Interviewer: The site centres on a methionine, exposed on a helix among other greasy side chains and flanked by glutamates. It belongs to a FeoC domain-containing HTH-type transcriptional regulator from Sutterella sp. AM11-39.

The target is: MSLLMDIQDYLRRYGTATQPELAQQFRTTFEMVEMVAETLRTKGKVRFTKVLPACASGACSGSCAQTPKHDEGKRVPVRVYEWIGTKP

The starting nanobody is: QVQLVESGGGLVQAGGSLRLSCAASGFKGGLLISAWYRQAPGKEREWVAAISLSGGIIKYADSVKGRFTISRDNAKNTVYLQMNSLKPEDTAVYYCYVINERDYWGQGTQVTVSA

How do they meet?

Designer: All structures and binding changes here are computed predictions, not observations, and numbering simply runs along each chain. Binder Ile33, Ala50 and Ile57 surround that methionine, Met35. Binder Ala35, Trp47 and Tyr97 cover target Met32, and Lys59 pairs with target Glu34. The CDR3 loop reaches the target's N-terminus, where binder Asp103 hydrogen-bonds to the backbone of Leu3.

Interviewer: Before I order K28R, L53P, I57M and I58T together, do they hurt binding?

Designer: No, they're predicted to help, and this becomes the template, the best design so far. In CDR2, Met57 lies against target Met35 and Glu38 as isoleucine did, while Pro53 and Thr58 newly graze target Thr39 and Met35, respectively. Binder Lys59 also reaches Met35. Position 28 stays clear of the target. No single swap can take the credit.

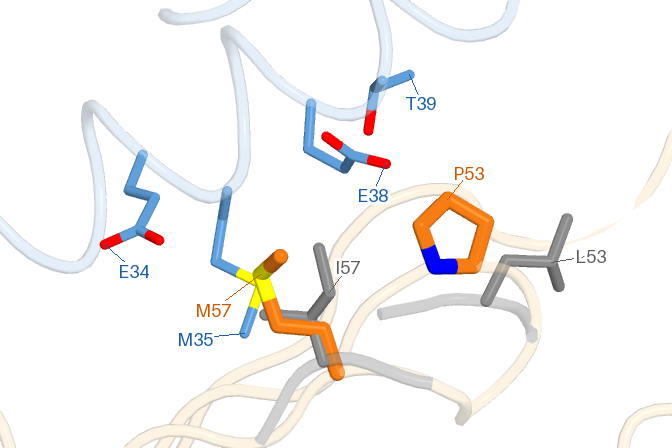
I57M and L53P near target Met35, Glu38 and Thr39, with old side chains gray, new ones orange and target residues blue. Only one of the repeated predictions is pictured each time, with dashes for its possible hydrogen bonds; the text follows the consensus of the predictions, so the two can differ.

Interviewer: Should I33M with N100Y be avoided?

Designer: Yes, predicted binding drops sharply, with no reliable docking. Ile33 in CDR1 rested on target Met35 and Val36, and Asn100 in CDR3 brushed target Ser2. A longer chain or a bulky ring may not fit. The template stands.

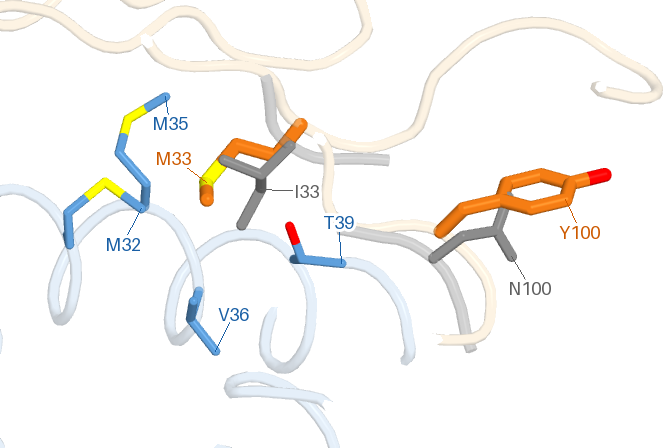
I33M and N100Y, with target Met32, Met35, Val36 and Thr39.

Interviewer: Do M57S and Y97N weaken binding?

Designer: No, they're predicted to strengthen it, and both join the template. Ser57 trades methionine's packing for a hydrogen bond to target Glu38, a natural partner for a hydroxyl. Asn97 gives up tyrosine's contact with target Met32, and binder Ile99 leaves Leu3. Meanwhile binder Leu31 gains target Thr39 and Lys43, and Ile33 gains Thr39, suggesting that the nanobody settles differently.

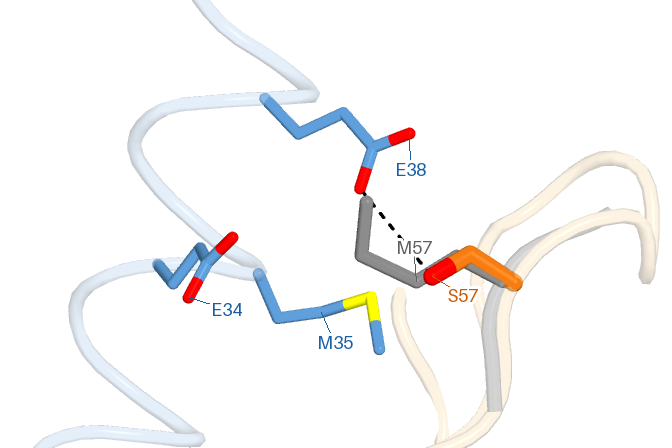
M57S beside target Glu34, Met35 and Glu38.

Interviewer: Do S52E and D103Q make a better or a worse binder?

Designer: A much worse one, as modelled, so neither stays. Glu52 in CDR2 touches target Met35 more than serine did, but brings negative charge near target Glu38, and the Ser57 hydrogen bond disappears. Gln103 still lies against target Ser2. Repulsion may contribute.

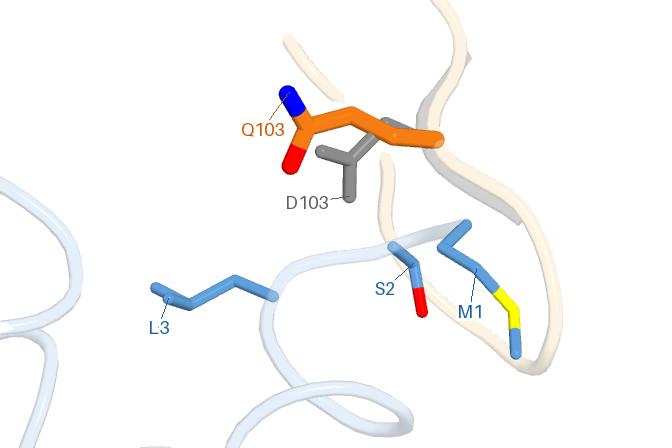
D103Q beside target Met1, Ser2 and Leu3.

Interviewer: Would I33T with P53I hurt?

Designer: Yes, predicted binding suffers badly, and both are dropped. Smaller, more polar Thr33 only skims target Met35 and Thr39 and leaves Val36, while Ile53 lacks proline's light touch on Thr39. The binder's Leu31 contacts and Ser57 bond go too. The helix probably loses hydrophobic cover.

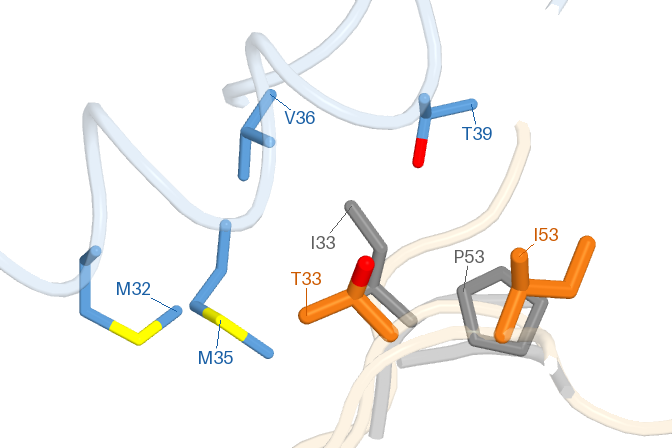
I33T and P53I, with target Met35, Val36 and Thr39.

Interviewer: Should I avoid I33Q with N100H?

Designer: Yes, computed binding falls steeply, and no convincing complex forms. Glutamine puts a polar amide where Ile33 covered target Met35, Val36 and Thr39. Histidine adds a ring where Asn100 made a backbone hydrogen bond with target Ser2. Either could be responsible, and neither is kept.

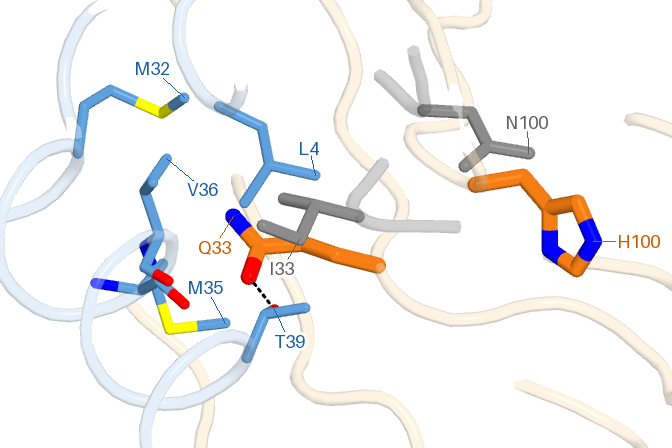
I33Q and N100H, with target Leu4, Met35, Val36 and Thr39.

Interviewer: Do G29I and L31I weaken it?

Designer: Yes, greatly, in the prediction, so the template stays. Position 29 is away from the target either way, but Ile31 loses leucine's hold on target Thr39 and Lys43, and the Ser57 bond goes. Side chains that branch next to the backbone may reshape CDR1.

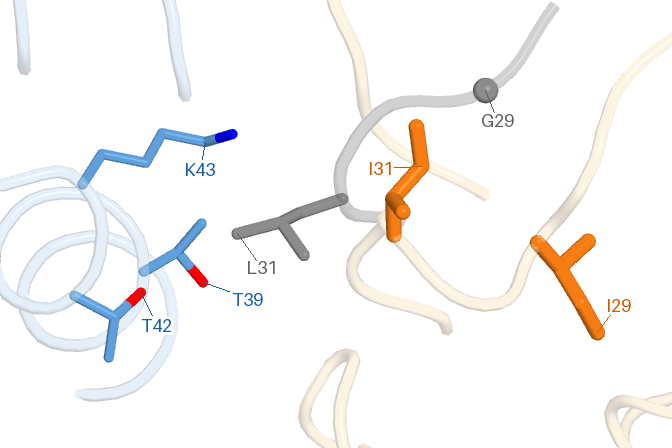
L31I and G29I, with target Thr39, Thr42 and Lys43.

Interviewer: Better or worse with A50L and D103T?

Designer: Far worse, by prediction, and too uncertainly docked to read new contacts. Ala50 in CDR2 sat just against target Met32 and Met35, where leucine may lack room. Thr103 removes the carboxylate beside target Ser2. Both are discarded.

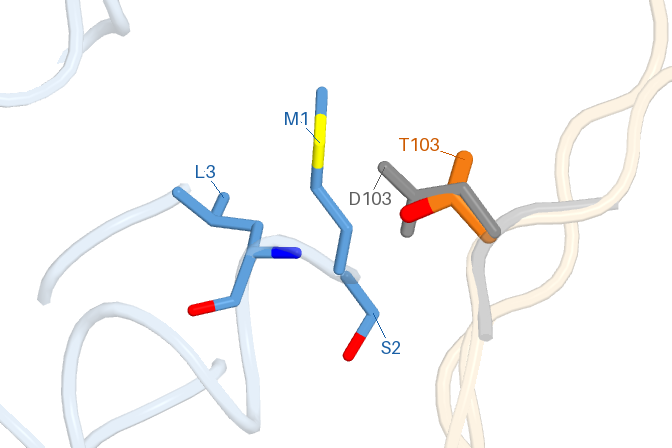
D103T laid onto the earlier design's pose, beside target Met1, Ser2 and Leu3.

Interviewer: Before I order A50M with D103F, does that hurt?

Designer: Yes, predicted binding suffers severely, with no trustworthy arrangement. Methionine is flexible but much longer than Ala50, and phenylalanine cannot accept hydrogen bonds at the target's N-terminus as aspartate can. The same two positions change together, so the blame stays unresolved. The template holds.

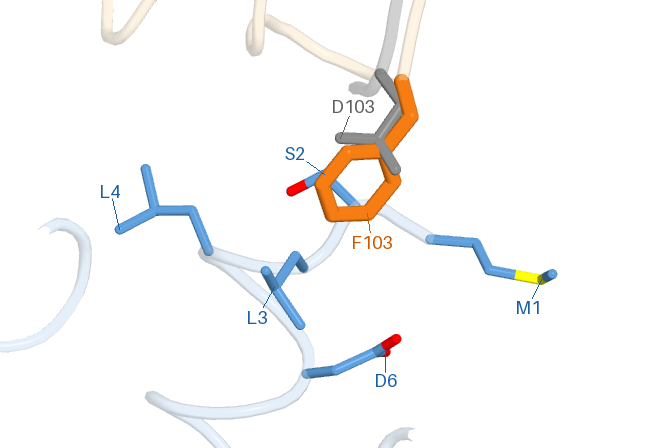
D103F laid onto the earlier design's pose, near target Ser2, Leu3, Leu4 and Asp6.

Interviewer: Should A50K with S52T be avoided?

Designer: Yes, expected binding plunges, and the binder finds no dependable position. Ala50 and Ser52 both lightly touched target Met35. Lysine would push a long, charged chain toward the methionines, and threonine adds bulk nearby. Neither goes forward.

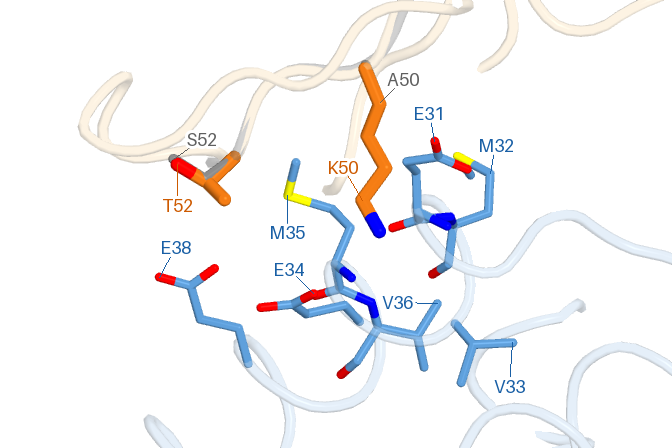
A50K and S52T laid onto the earlier design's pose, near target Met32, Met35 and Glu38.

Interviewer: Do L31V and S52K weaken binding?

Designer: Yes, heavily, as modelled, so both are rejected. Lys52 does lean on target Met35 and form a salt bridge with Glu38, and binder Leu32 reaches Thr39. But Val31 loses target Thr39 and Lys43, Ile33 loses Thr39, and the Ser57 bond breaks. An attractive charge pair doesn't guarantee a net gain.

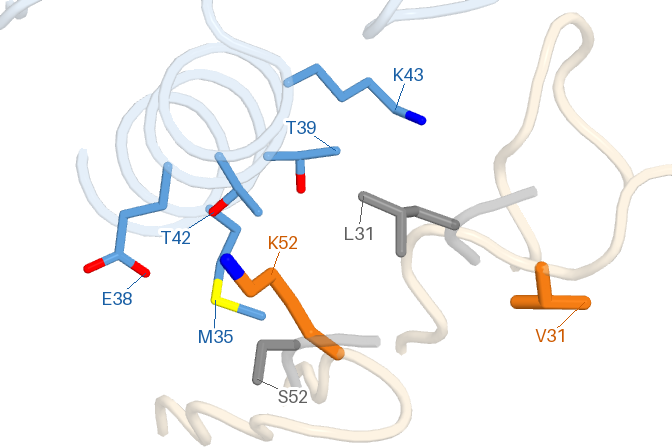
S52K and L31V, with target Met35, Glu38, Thr39 and Lys43.

Interviewer: Is it a better or a worse binder with P53D and D103P?

Designer: Much worse, the prediction says, with no credible docking, so the template remains. Asp53 brings charge to where proline grazed target Thr39, next to Glu38. Pro103 removes the carboxylate by target Ser2 and may kink CDR3.

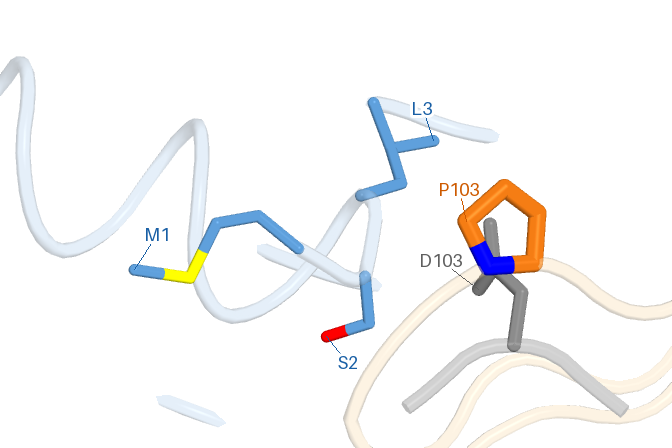
D103P beside target Met1, Ser2 and Leu3.

Interviewer: Would ordering S52T with R102D cost me binding?

Designer: Yes, a great deal of predicted binding, and neither stays. Thr52 presses more closely on target Met35, while Asp102, like arginine, only skims the target's N-terminus. The Leu31 contacts and Ser57 bond vanish. Extra bulk at 52 may displace CDR2, which would fit glutamate and lysine too, though each came with another swap.

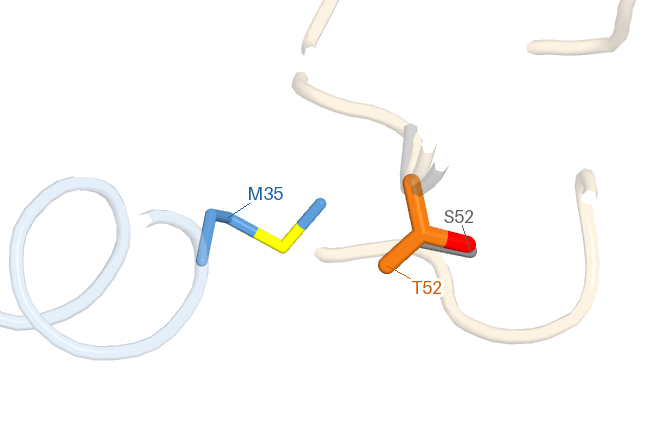
S52T beside target Met35.

Interviewer: Should I steer clear of I33V with A50G?

Designer: Yes, modelled binding drops a long way, and both are set aside. Val33 keeps target Met35 and Val36 and gains Met32, but loses Thr39. Gly50 only brushes Met35. The Leu31 contacts and Ser57 bond go again. Trimming both side chains may let the binder slip along the helix.

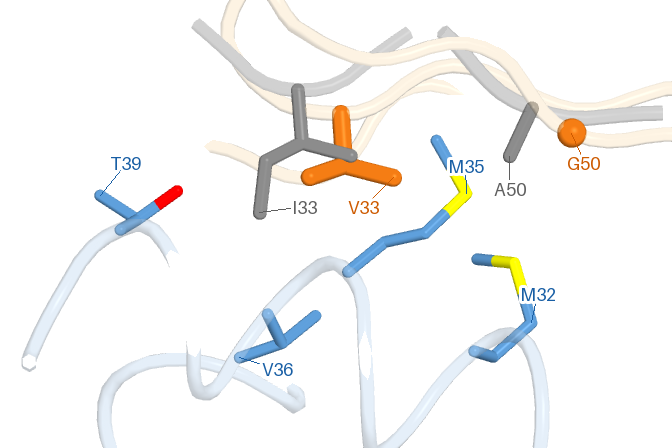
I33V and A50G, with target Met32, Met35, Val36 and Thr39.

Interviewer: Do I33L, I51T, I99L and R102I weaken it?

Designer: Yes, strongly, as computed, so the template is unchanged. Leu33 holds target Met35 and Val36 but misses Thr39, and the Leu31 contacts and Ser57 bond are lost. Leu99 in CDR3 broadens its contact from target Leu4 to include Leu3 and Met32. Positions 51 and 102 stay marginal. Isoleucine's shape at 33 may matter, but this step can't isolate it.

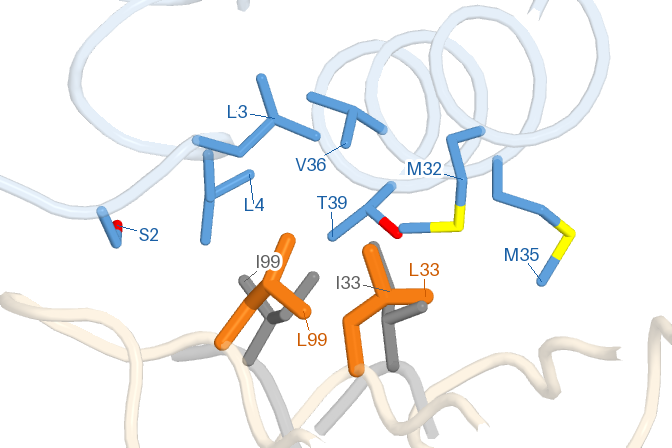
I33L and I99L, with target Leu3, Leu4, Met32, Met35 and Val36.

Interviewer: Better or worse with L32Y and N100A?

Designer: A better binder, by prediction, and the new template. Tyr32, like leucine before it, makes no lasting target contact. Ala100 keeps the backbone hydrogen bond with target Ser2, so the asparagine side chain seems dispensable. Binder Ile99 regains target Leu3, while Leu31 lets go of Thr39 and Lys43, so those contacts appear optional. The contacts don't clearly explain the gain.

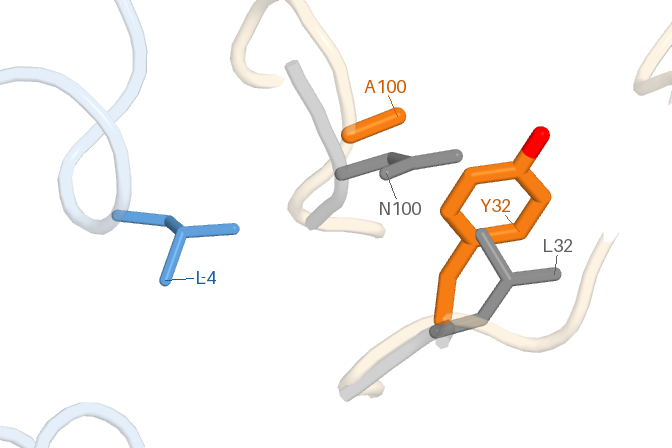
N100A and L32Y, with target Leu4.

Interviewer: Before I order I99L with R102T, do they hurt?

Designer: No, they're expected to help, and both enter the template. Leu99 keeps target Leu3 and Leu4 and adds Met32, spanning hydrophobic residues from two helices. Thr102 grazes target Met1 and Ser2 as arginine did, and binder Glu101 gains a backbone-to-backbone hydrogen bond with Ser2. Leu99 also appeared in the earlier losing set, so its companions evidently matter.

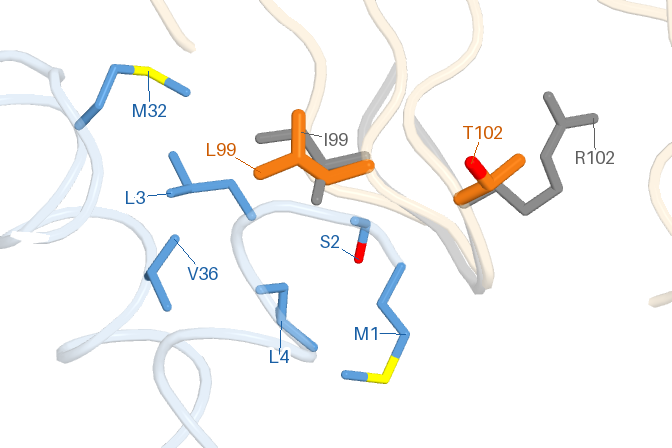
I99L and R102T, with target Ser2, Leu3, Leu4 and Met32.

Interviewer: Should S57G with A100L be avoided?

Designer: Yes, predicted binding falls sharply, and neither is kept. Gly57 has no hydroxyl for target Glu38 and merely brushes Met35. Leu100 retains the backbone bond with target Ser2, but binder Leu99 loses Leu3. Bulk at 100 may disturb CDR3, consistent with the tyrosine and histidine variants.

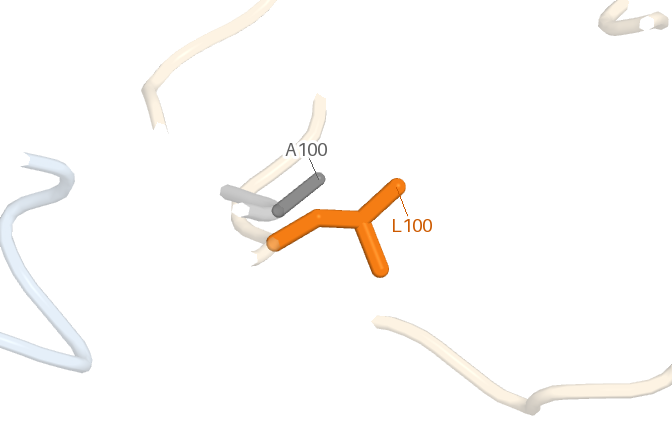
A100L, with no target residue close enough to be drawn.

Interviewer: Do A50D and I51F weaken binding?

Designer: Yes, drastically, as modelled, leaving no reliable complex, so the template stays. Aspartate would bury a charge where Ala50 meets target Met35, with target glutamates nearby. Phenylalanine enlarges a residue that only skimmed Met35 and may distort CDR2.

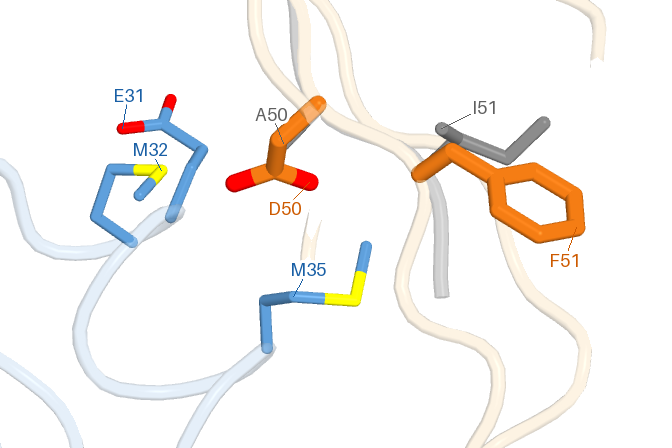
A50D and I51F laid onto the earlier design's pose, near target Glu31, Met32 and Met35.

Interviewer: Which design comes out best overall?

Designer: The template from the I99L and R102T step. It also carries K28R, L32Y, L53P, I57S, I58T, Y97N and N100A, and is predicted to bind far better than the start, with a confidently modelled interface.

Its sequence is: QVQLVESGGGLVQAGGSLRLSCAASGFRGGLYISAWYRQAPGKEREWVAAISPSGGSTKYADSVKGRFTISRDNAKNTVYLQMNSLKPEDTAVYYCNVLAETDYWGQGTQVTVSA

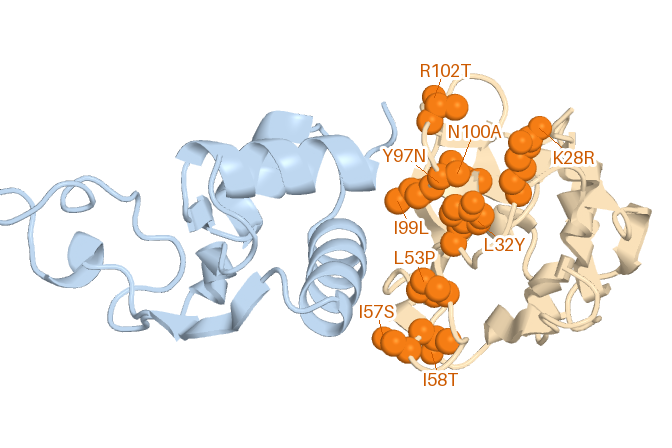
The final complex, with the target pale blue, the binder pale orange and side chains that differ from the start as orange spheres.

Interviewer: What does this target want from a binder?

Designer: The predictions favor close hydrophobic cover of its helix: binder Ile33 over Met35, Val36 and Thr39, Ala50 against Met35, Pro53 at Thr39, and Ala35 and Trp47 over Met32. Leucine at binder position 99 links that patch to target Leu3 and Leu4.

Around the edges, they favor polar partners. Binder Ser57 hydrogen-bonds to target Glu38, and Lys59 now forms its salt bridge there too. At the target's N-terminus, binder Ala100 and Glu101 make backbone hydrogen bonds with Ser2, and Asp103 bonds to the backbone of Leu3.

They disfavor replacing binder Ile33, Ala50 or Asp103, enlarging Ser52, putting bulk at 100, and adding acids near the target's glutamates. Since swaps always came in groups, these are recurring patterns rather than isolated effects.